# Designing a minibinder for ribosomal protein uL18

An exposed isoleucine, set among the lysines and arginines of a helix, marks the binding site on bacterial large ribosomal subunit protein uL18.

Target sequence: MALTKEERRLRIKRRIRKIVSGTAERPRLSVFRSNAQISVQLIDDEAGKTLLSVSSLSKEIAEKKGTKTEQAALVGAAVAEKAKAAGIEVVVFDRNGYLYHGRVKALADAARNGGLNF

Starting binder, 75 residues in three helices: SEAAMAREYFQIMAELRSGKLSRIEFLTSVLGAMDIVEELNRRLKEGKAKDPALARAILDDFDNFLPTVEEVLNQ

This is the structural model for those sequences.
Amino acid sequence: MALTKEERRLRIKRRIRKIVSGTAERPRLSVFRSNAQISVQLIDDEAGKTLLSVSSLSKEIAEKKGTKTEQAALVGAAVAEKAKAAGIEVVVFDRNGYLYHGRVKALADAARNGGLNF
Amino acid sequence: SEAAMAREYFQIMAELRSGKLSRIEFLTSVLGAMDIVEELNRRLKEGKAKDPALARAILDDFDNFLPTVEEVLNQ
């Protein structure tokens, strides 16, 4: 029985994910968002642990107000700052199923502007 | 929006076809294109695609690109 087109895409996706999984040296930058908030984690998939995280719920970001897109940019800038302090310069960006526009794009752009390579 | 996804898909594919991406940049960009393809496929299967002909063209374009992705994976 031949693979469906969906099954072929899924197998190729699994192969890609095996190559681009996060490590301590190049962690996975994983984005979560809800209607009101956005957060990001740097994940070491090999160790099964989160190295650091930033949320728009943090006091420093929540106090600054602004649009949801502006808050996403603050999250991106903050994760870049924390990663730099931890000696992390290169990451693998994981959209976590979210399309690359709006708040996710703003976060990613700010993280790149803050010095993260991905 | 469906129109925004289609524009993003073709932007990603232009980068993939440029020959300028590292292997890792290439593979992570393919994941981005796959997210769009999966959502458009879901809309087609549910009868909810706003432009079904464009959505099918995108799925076909991506499926025709998969051998190139496999070549990169085999590096």

All structures and binding effects here come from calculation, not experiment. Each mutant is built on and compared with the parent sequence, the best design so far. Its mutations carry forward only where stated.

## V30->N + E38->A + D63->E

Binder V30 rests on target I16, E38 pairs with target K13, and D63 contacts target K5 and R9. What does replacing all three do?

Result: Predicted binding is about the same. N30 grazes I16 and A38 loses the salt bridge, while E63 bridges target R8 and R9, possibly compensating.

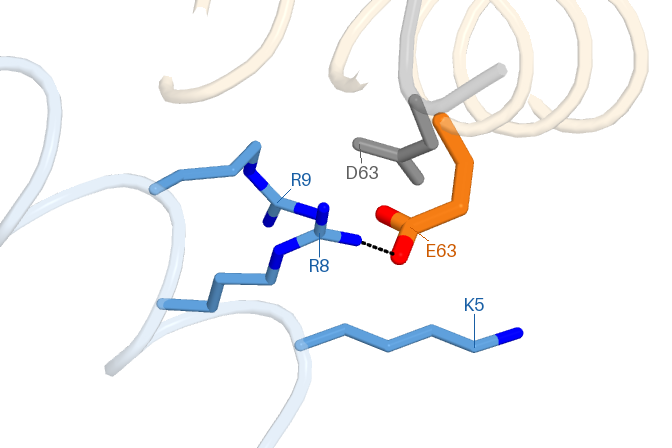
D63->E beside target K5, R8 and R9, with the old side chain gray, the new orange and target residues blue. Here and below, any dashes link polar atoms that lie close in one sampled model; the description keeps to bonds found in a majority of the models.

## L73->I + N74->H

On helix 3, binder L73 lies against target R15 and I16, and N74 hydrogen-bonds to R15. How do isoleucine and histidine compare?

Result: The score hardly moves. I73 also reaches target I19 and H74 keeps the hydrogen bond, so both appear to fill the old roles.

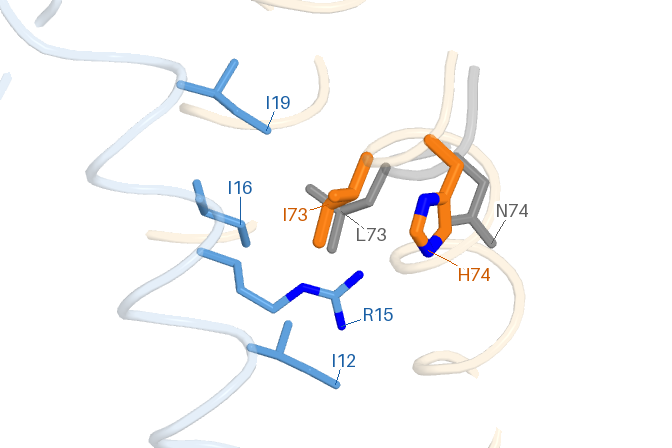
L73->I + N74->H with target I12, R15, I16 and I19.

## E8->W + L66->Y

Binder E8 hydrogen-bonds to the backbone of target Y100, and L66 touches target R8 and I12. What do aromatic rings do here?

Result: No real affinity change is expected. Y66 adds a hydrogen bond to the backbone of target R9, but W8 leaves Y100, perhaps cancelling the gain.

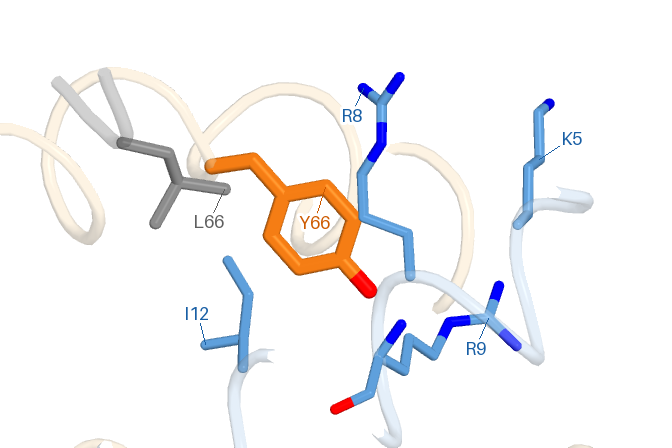
L66->Y with target K5, R8, R9 and I12.

## D63->W + P67->Q

Binder D63 forms a salt bridge with target R9, while P67 skims target R8. What follows from tryptophan and glutamine?

Result: The pair is computed to be neutral. W63 lies against target K5 and R8, which may offset the lost bridge.

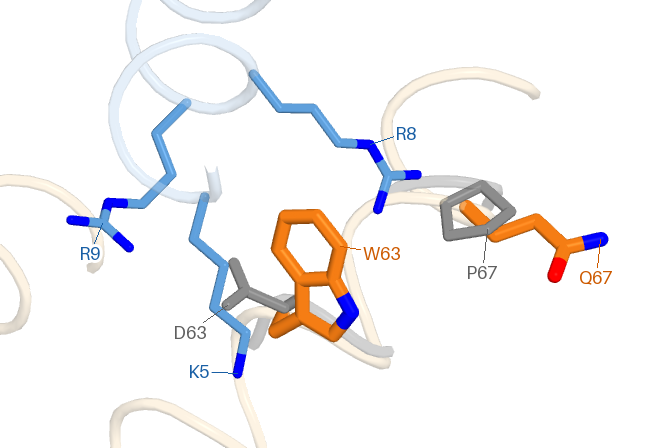
D63->W + P67->Q near target K5, R8 and R9.

## E8->S + N74->D

Binder E8 and N74 hydrogen-bond to target Y100 and R15, respectively. What if the first shrinks and the second turns acidic?

Result: The mutant scores level with the parent sequence. S8 touches target L99 and D74 forms a salt bridge with R15, without a net benefit.

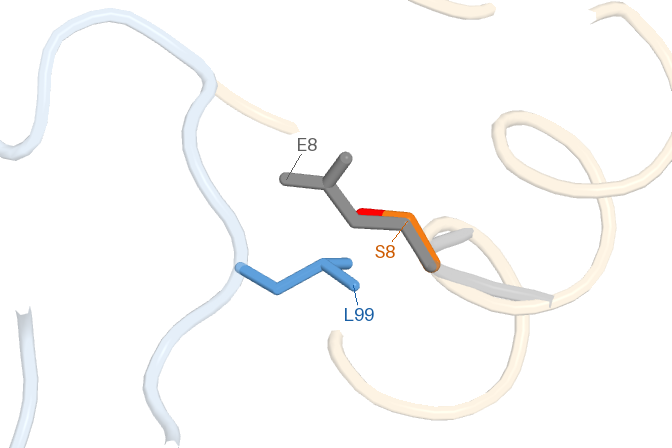
E8->S near target L99, with the old binder overlaid on the new pose.

## E8->Q + L31->K

Binder E8 contacts target Y100, and L31, on helix 2, sits against target K13 and I16. How does removing an acid and adding a base fare?

Result: This mutant is predicted to bind more tightly and becomes the parent sequence. Q8 hydrogen-bonds to the backbone of target G97, and K31 pairs with target D94, despite the like charge of target R28 nearby. Binder E15 gains a salt bridge with target R95. Closer engagement of this loop may explain the gain, though neither mutation is tested alone.

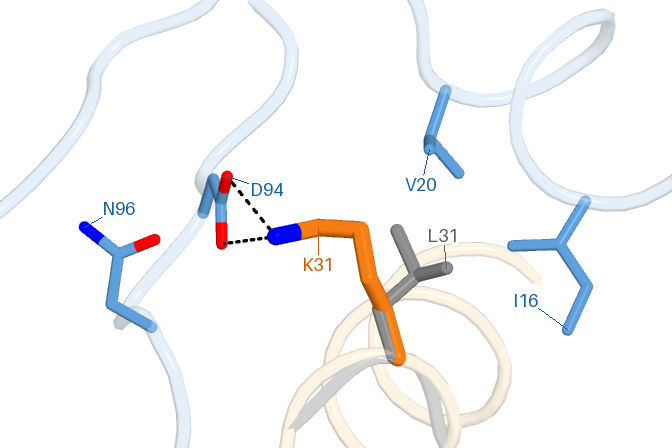
L31->K with target I16, V20, D94 and N96, the old binder overlaid on the new pose.

## Q11->E + E38->D

Binder Q11 touches target L99, and E38 pairs with target K13. Do these similar side chains behave differently?

Result: Expected affinity stays about level. E11 still meets L99 and D38 still bridges K13, so the shorter acid seems sufficient.

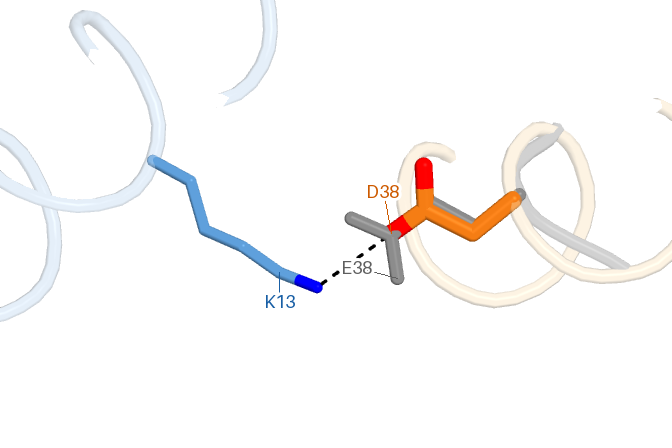
E38->D beside target K13.

## E15->M + S29->E + D60->N

Target R95 forms a salt bridge with binder E15 and a hydrogen bond with binder S29; target K5 pairs with binder D60. What does rearranging the charges do?

Result: The combination is computed to be unfavorable. E29 bridges R95, but M15 only brushes it and N60 leaves K5. One new ion pair apparently cannot replace two.

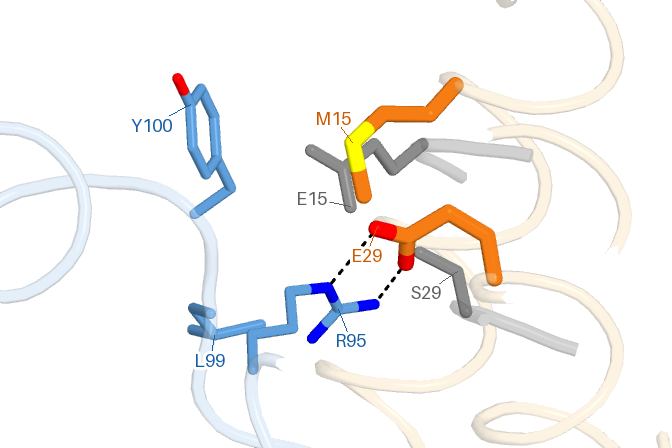
E15->M + S29->E with target R95, L99 and Y100.

## E15->L + N74->E

Binder E15 pairs with target R95, and N74 hydrogen-bonds to target R15. What if the acid moves from one arginine to the other?

Result: The move is expected to reduce affinity. E74 bridges R15, while L15 scarcely reaches R95. Since an acid at binder position 74 is tolerated earlier, losing the R95 bridge is the likelier cause.

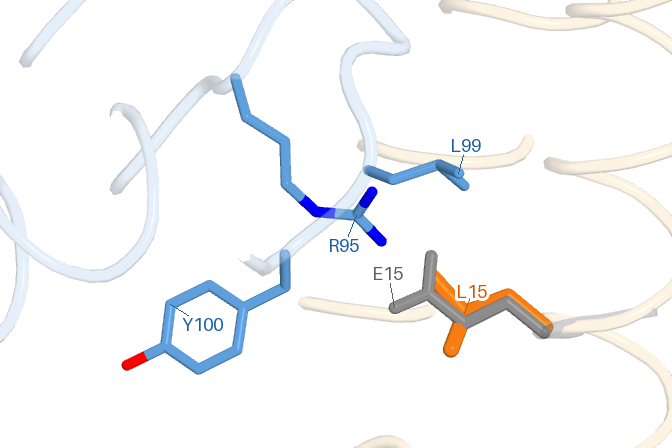
E15->L with target R95, L99 and Y100.

## E15->D + G32->S + E46->S

Binder E15 bridges target R95, G32 grazes target G97, and E46 makes no lasting contact. How do a shorter acid and two serines fare?

Result: Superior by the score, this mutant becomes the parent sequence. D15 keeps the bridge and touches target L99, S32 hydrogen-bonds to the G97 backbone, and S46 stays off the interface. A small hydroxyl plausibly suits the exposed loop backbone, though its contribution is not isolated.

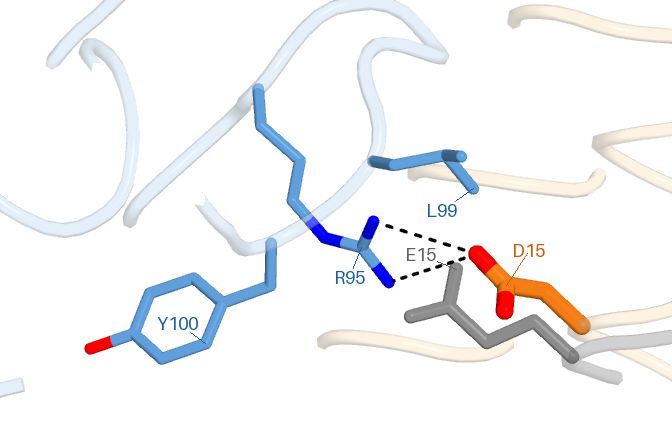
E15->D with target R95, L99 and Y100.

## S32->R + L73->V

Binder S32 hydrogen-bonds to target G97, and L73 covers target R15 and I16. What if one grows and the other shrinks?

Result: The mutations are predicted to destabilize the complex. R32 lies on target N96 and G97 without the hydrogen bond, and V73 trades I16 for target I12. Either loss could matter.

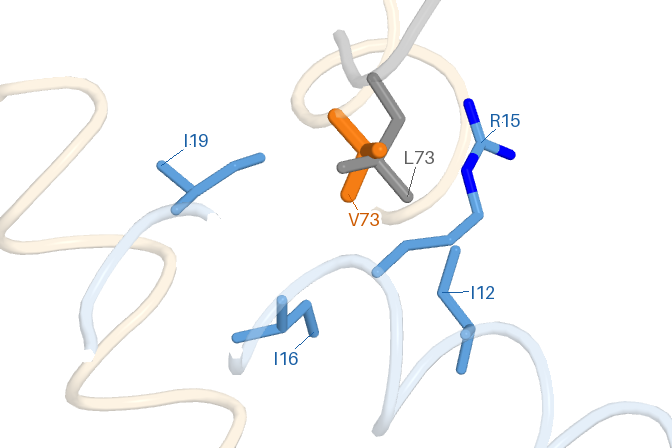
L73->V with target I12, R15, I16 and I19.

## M34->Y + N41->W + L73->Y

Binder M34 touches target R9 and K13, N41 hydrogen-bonds to target E6, and L73 meets target R15 and I16. What do three rings do?

Result: The mutant is predicted to bind far more weakly. Y34 keeps both neighbors, but W41 loses the hydrogen bond and Y73 leaves I16. Salt bridges from binder D35 and K45 also vanish, suggesting that the bulk disturbs the fit.

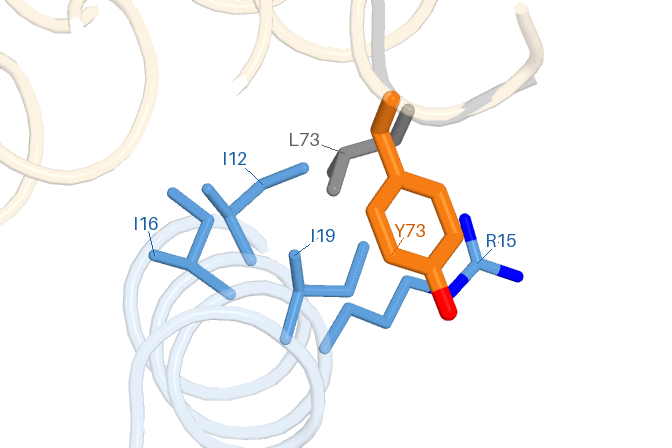
L73->Y with target I12, R15, I16 and I19.

## D63->W + P67->E

Binder D63 still pairs with target R9, and P67 skims target R8. How does tryptophan fare alongside glutamate?

Result: This pair is far inferior by the score. W63 lies on target R9 and K13, and binder helix 2 shifts its contacts toward target R17. D63->W appears in an earlier neutral mutant, so E67 or the changed parent sequence probably contributes.

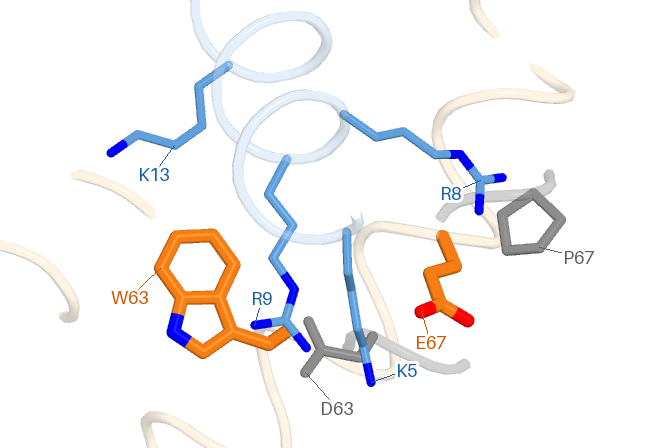
D63->W + P67->E with target K5, R8, R9 and K13.

## L21->G + L66->I + E70->A

Binder loop residue L21 grazes target R95, while L66 and E70 both contact target R8 and I12. What does trimming and reshaping them do?

Result: Computed binding is essentially unchanged. A70 loses the R8 salt bridge, but I66 adds contact with target R9, perhaps making up for it.

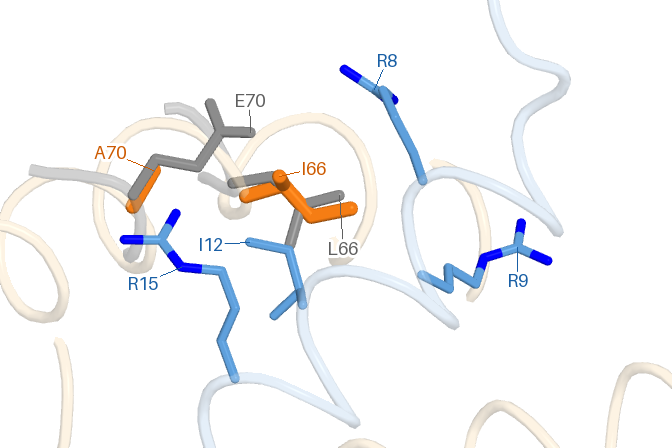
L66->I + E70->A with target R8, R9, I12 and R15.

## D15->E + D63->Y + T68->E

Binder D15 bridges target R95, D63 bridges target R9, and T68 has no lasting partner. How do two glutamates and a tyrosine compare?

Result: The score is roughly a tie. E15 keeps its bridge, and Y63 hydrogen-bonds to target E6 and R9, plausibly replacing the ion pair.

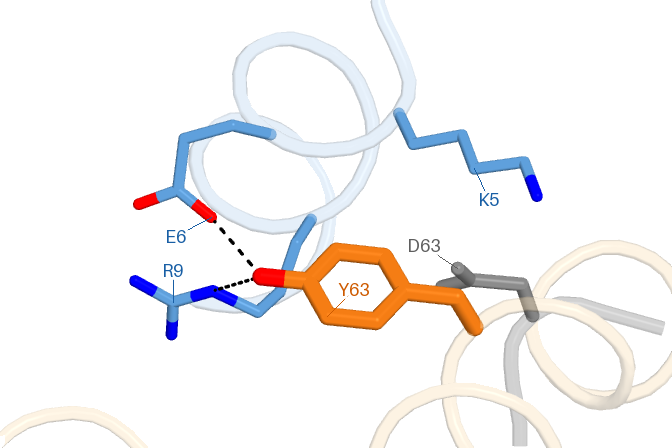
D63->Y with target K5, E6 and R9.

## L21->W + S32->A + L59->E

Binder L21 and L59 lightly touch target R95 and R9, respectively, and S32 hydrogen-bonds to target G97. What comes of changing all three?

Result: The set is expected to reduce affinity sharply. W21 reaches target Y100 and E59 bridges R9, but A32 lacks the hydroxyl that bonds to G97. That loss is a plausible cause, although the other mutations may share the blame.

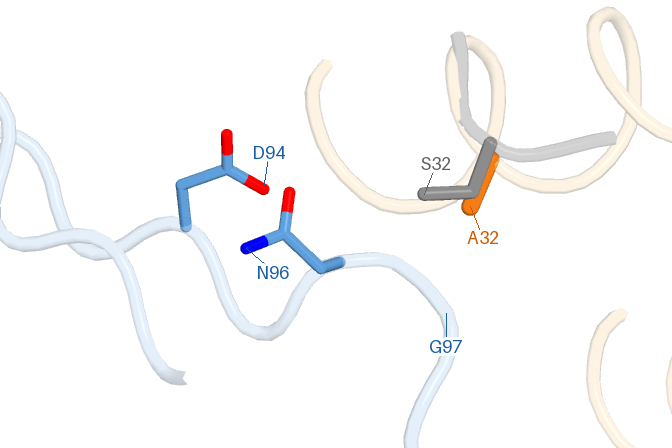
S32->A with target D94, N96 and G97.

## L21->V + L59->M + D63->E

Binder L21 skims target R95, L59 skims target R9, and D63 pairs with R9. What do conservative replacements do?

Result: Predicted stability holds steady. V21 and M59 remain marginal, and E63 adds a bridge to target R8, again without evident benefit.

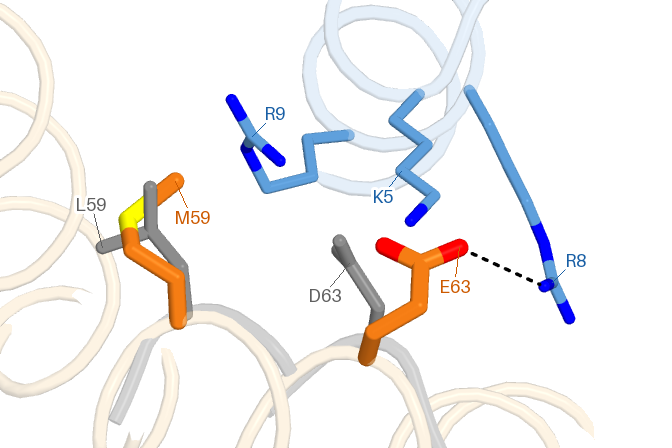
L59->M + D63->E with target K5, R8 and R9.

## R23->E + E70->H + L73->Q

Binder R23 brushes target I19, E70 bridges target R8, and L73 rests on target R15 and I16. How do these polar replacements fare?

Result: They are computed to be strongly unfavorable. E23 loses contact, H70 hydrogen-bonds to R15 while binder N74 stops doing so, and Q73 leaves I16. Because E70->A is tolerated in another mutant, lost hydrophobic contact at position 73 is a reasonable suspect.

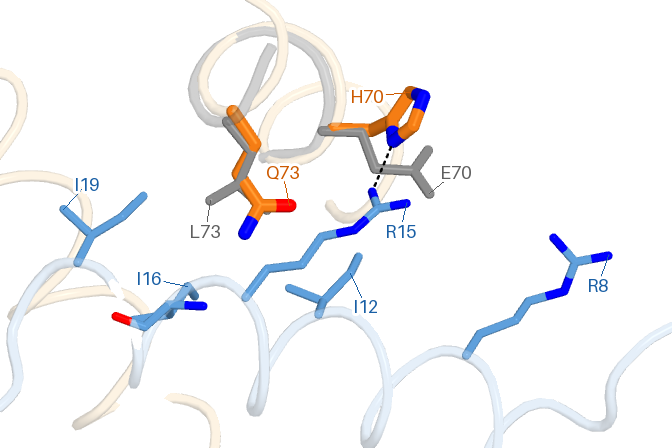
E70->H + L73->Q with target R8, I12, R15, I16 and I19.

## E8->Q + E15->D + L31->K + G32->S + E46->S

The best design carries these five mutations and is far superior to the start by the score, with a confidently predicted interface.

Final sequence: SEAAMARQYFQIMADLRSGKLSRIEFLTSVKSAMDIVEELNRRLKSGKAKDPALARAILDDFDNFLPTVEEVLNQ

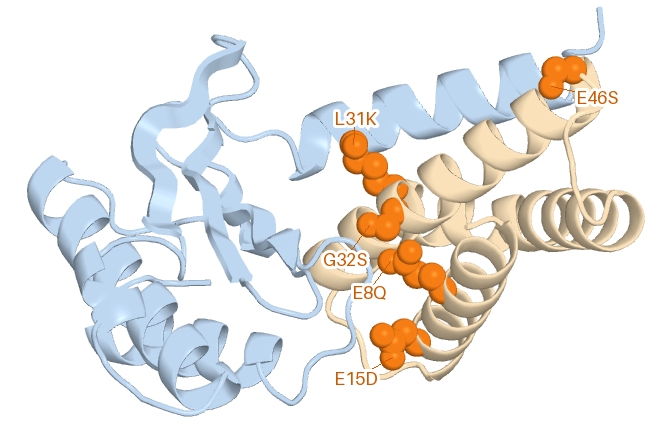
The final complex, with the target pale blue, the binder pale orange and side chains that differ from the start as orange spheres.

## What this target wants

At the target's R95–L99 loop, the predictions favor an acid at binder position 15, either D or E, and a small hydrogen-bonding serine at 32. Q8 and K31 are favored as a pair, although in the final model Q8 bonds to the backbone of target N96 and K31 is no longer a main contact.

Along the target helix, they favor aliphatic side chains at binder positions 27, 66 and 73, covering target I12, I16 and I19. Around these, binder D35, E38, D63 and E70 meet positive charges, and binder N41 and K45 engage target E6. Several of those acids appear replaceable, and extra salt bridges bring no reliable predicted gain.

The predictions argue against hydrophobic residues at binder position 15, replacing S32, introducing several large rings along the target helix, and side chains at 73 that abandon target I16. Each warning rests on combined mutations and remains an inference.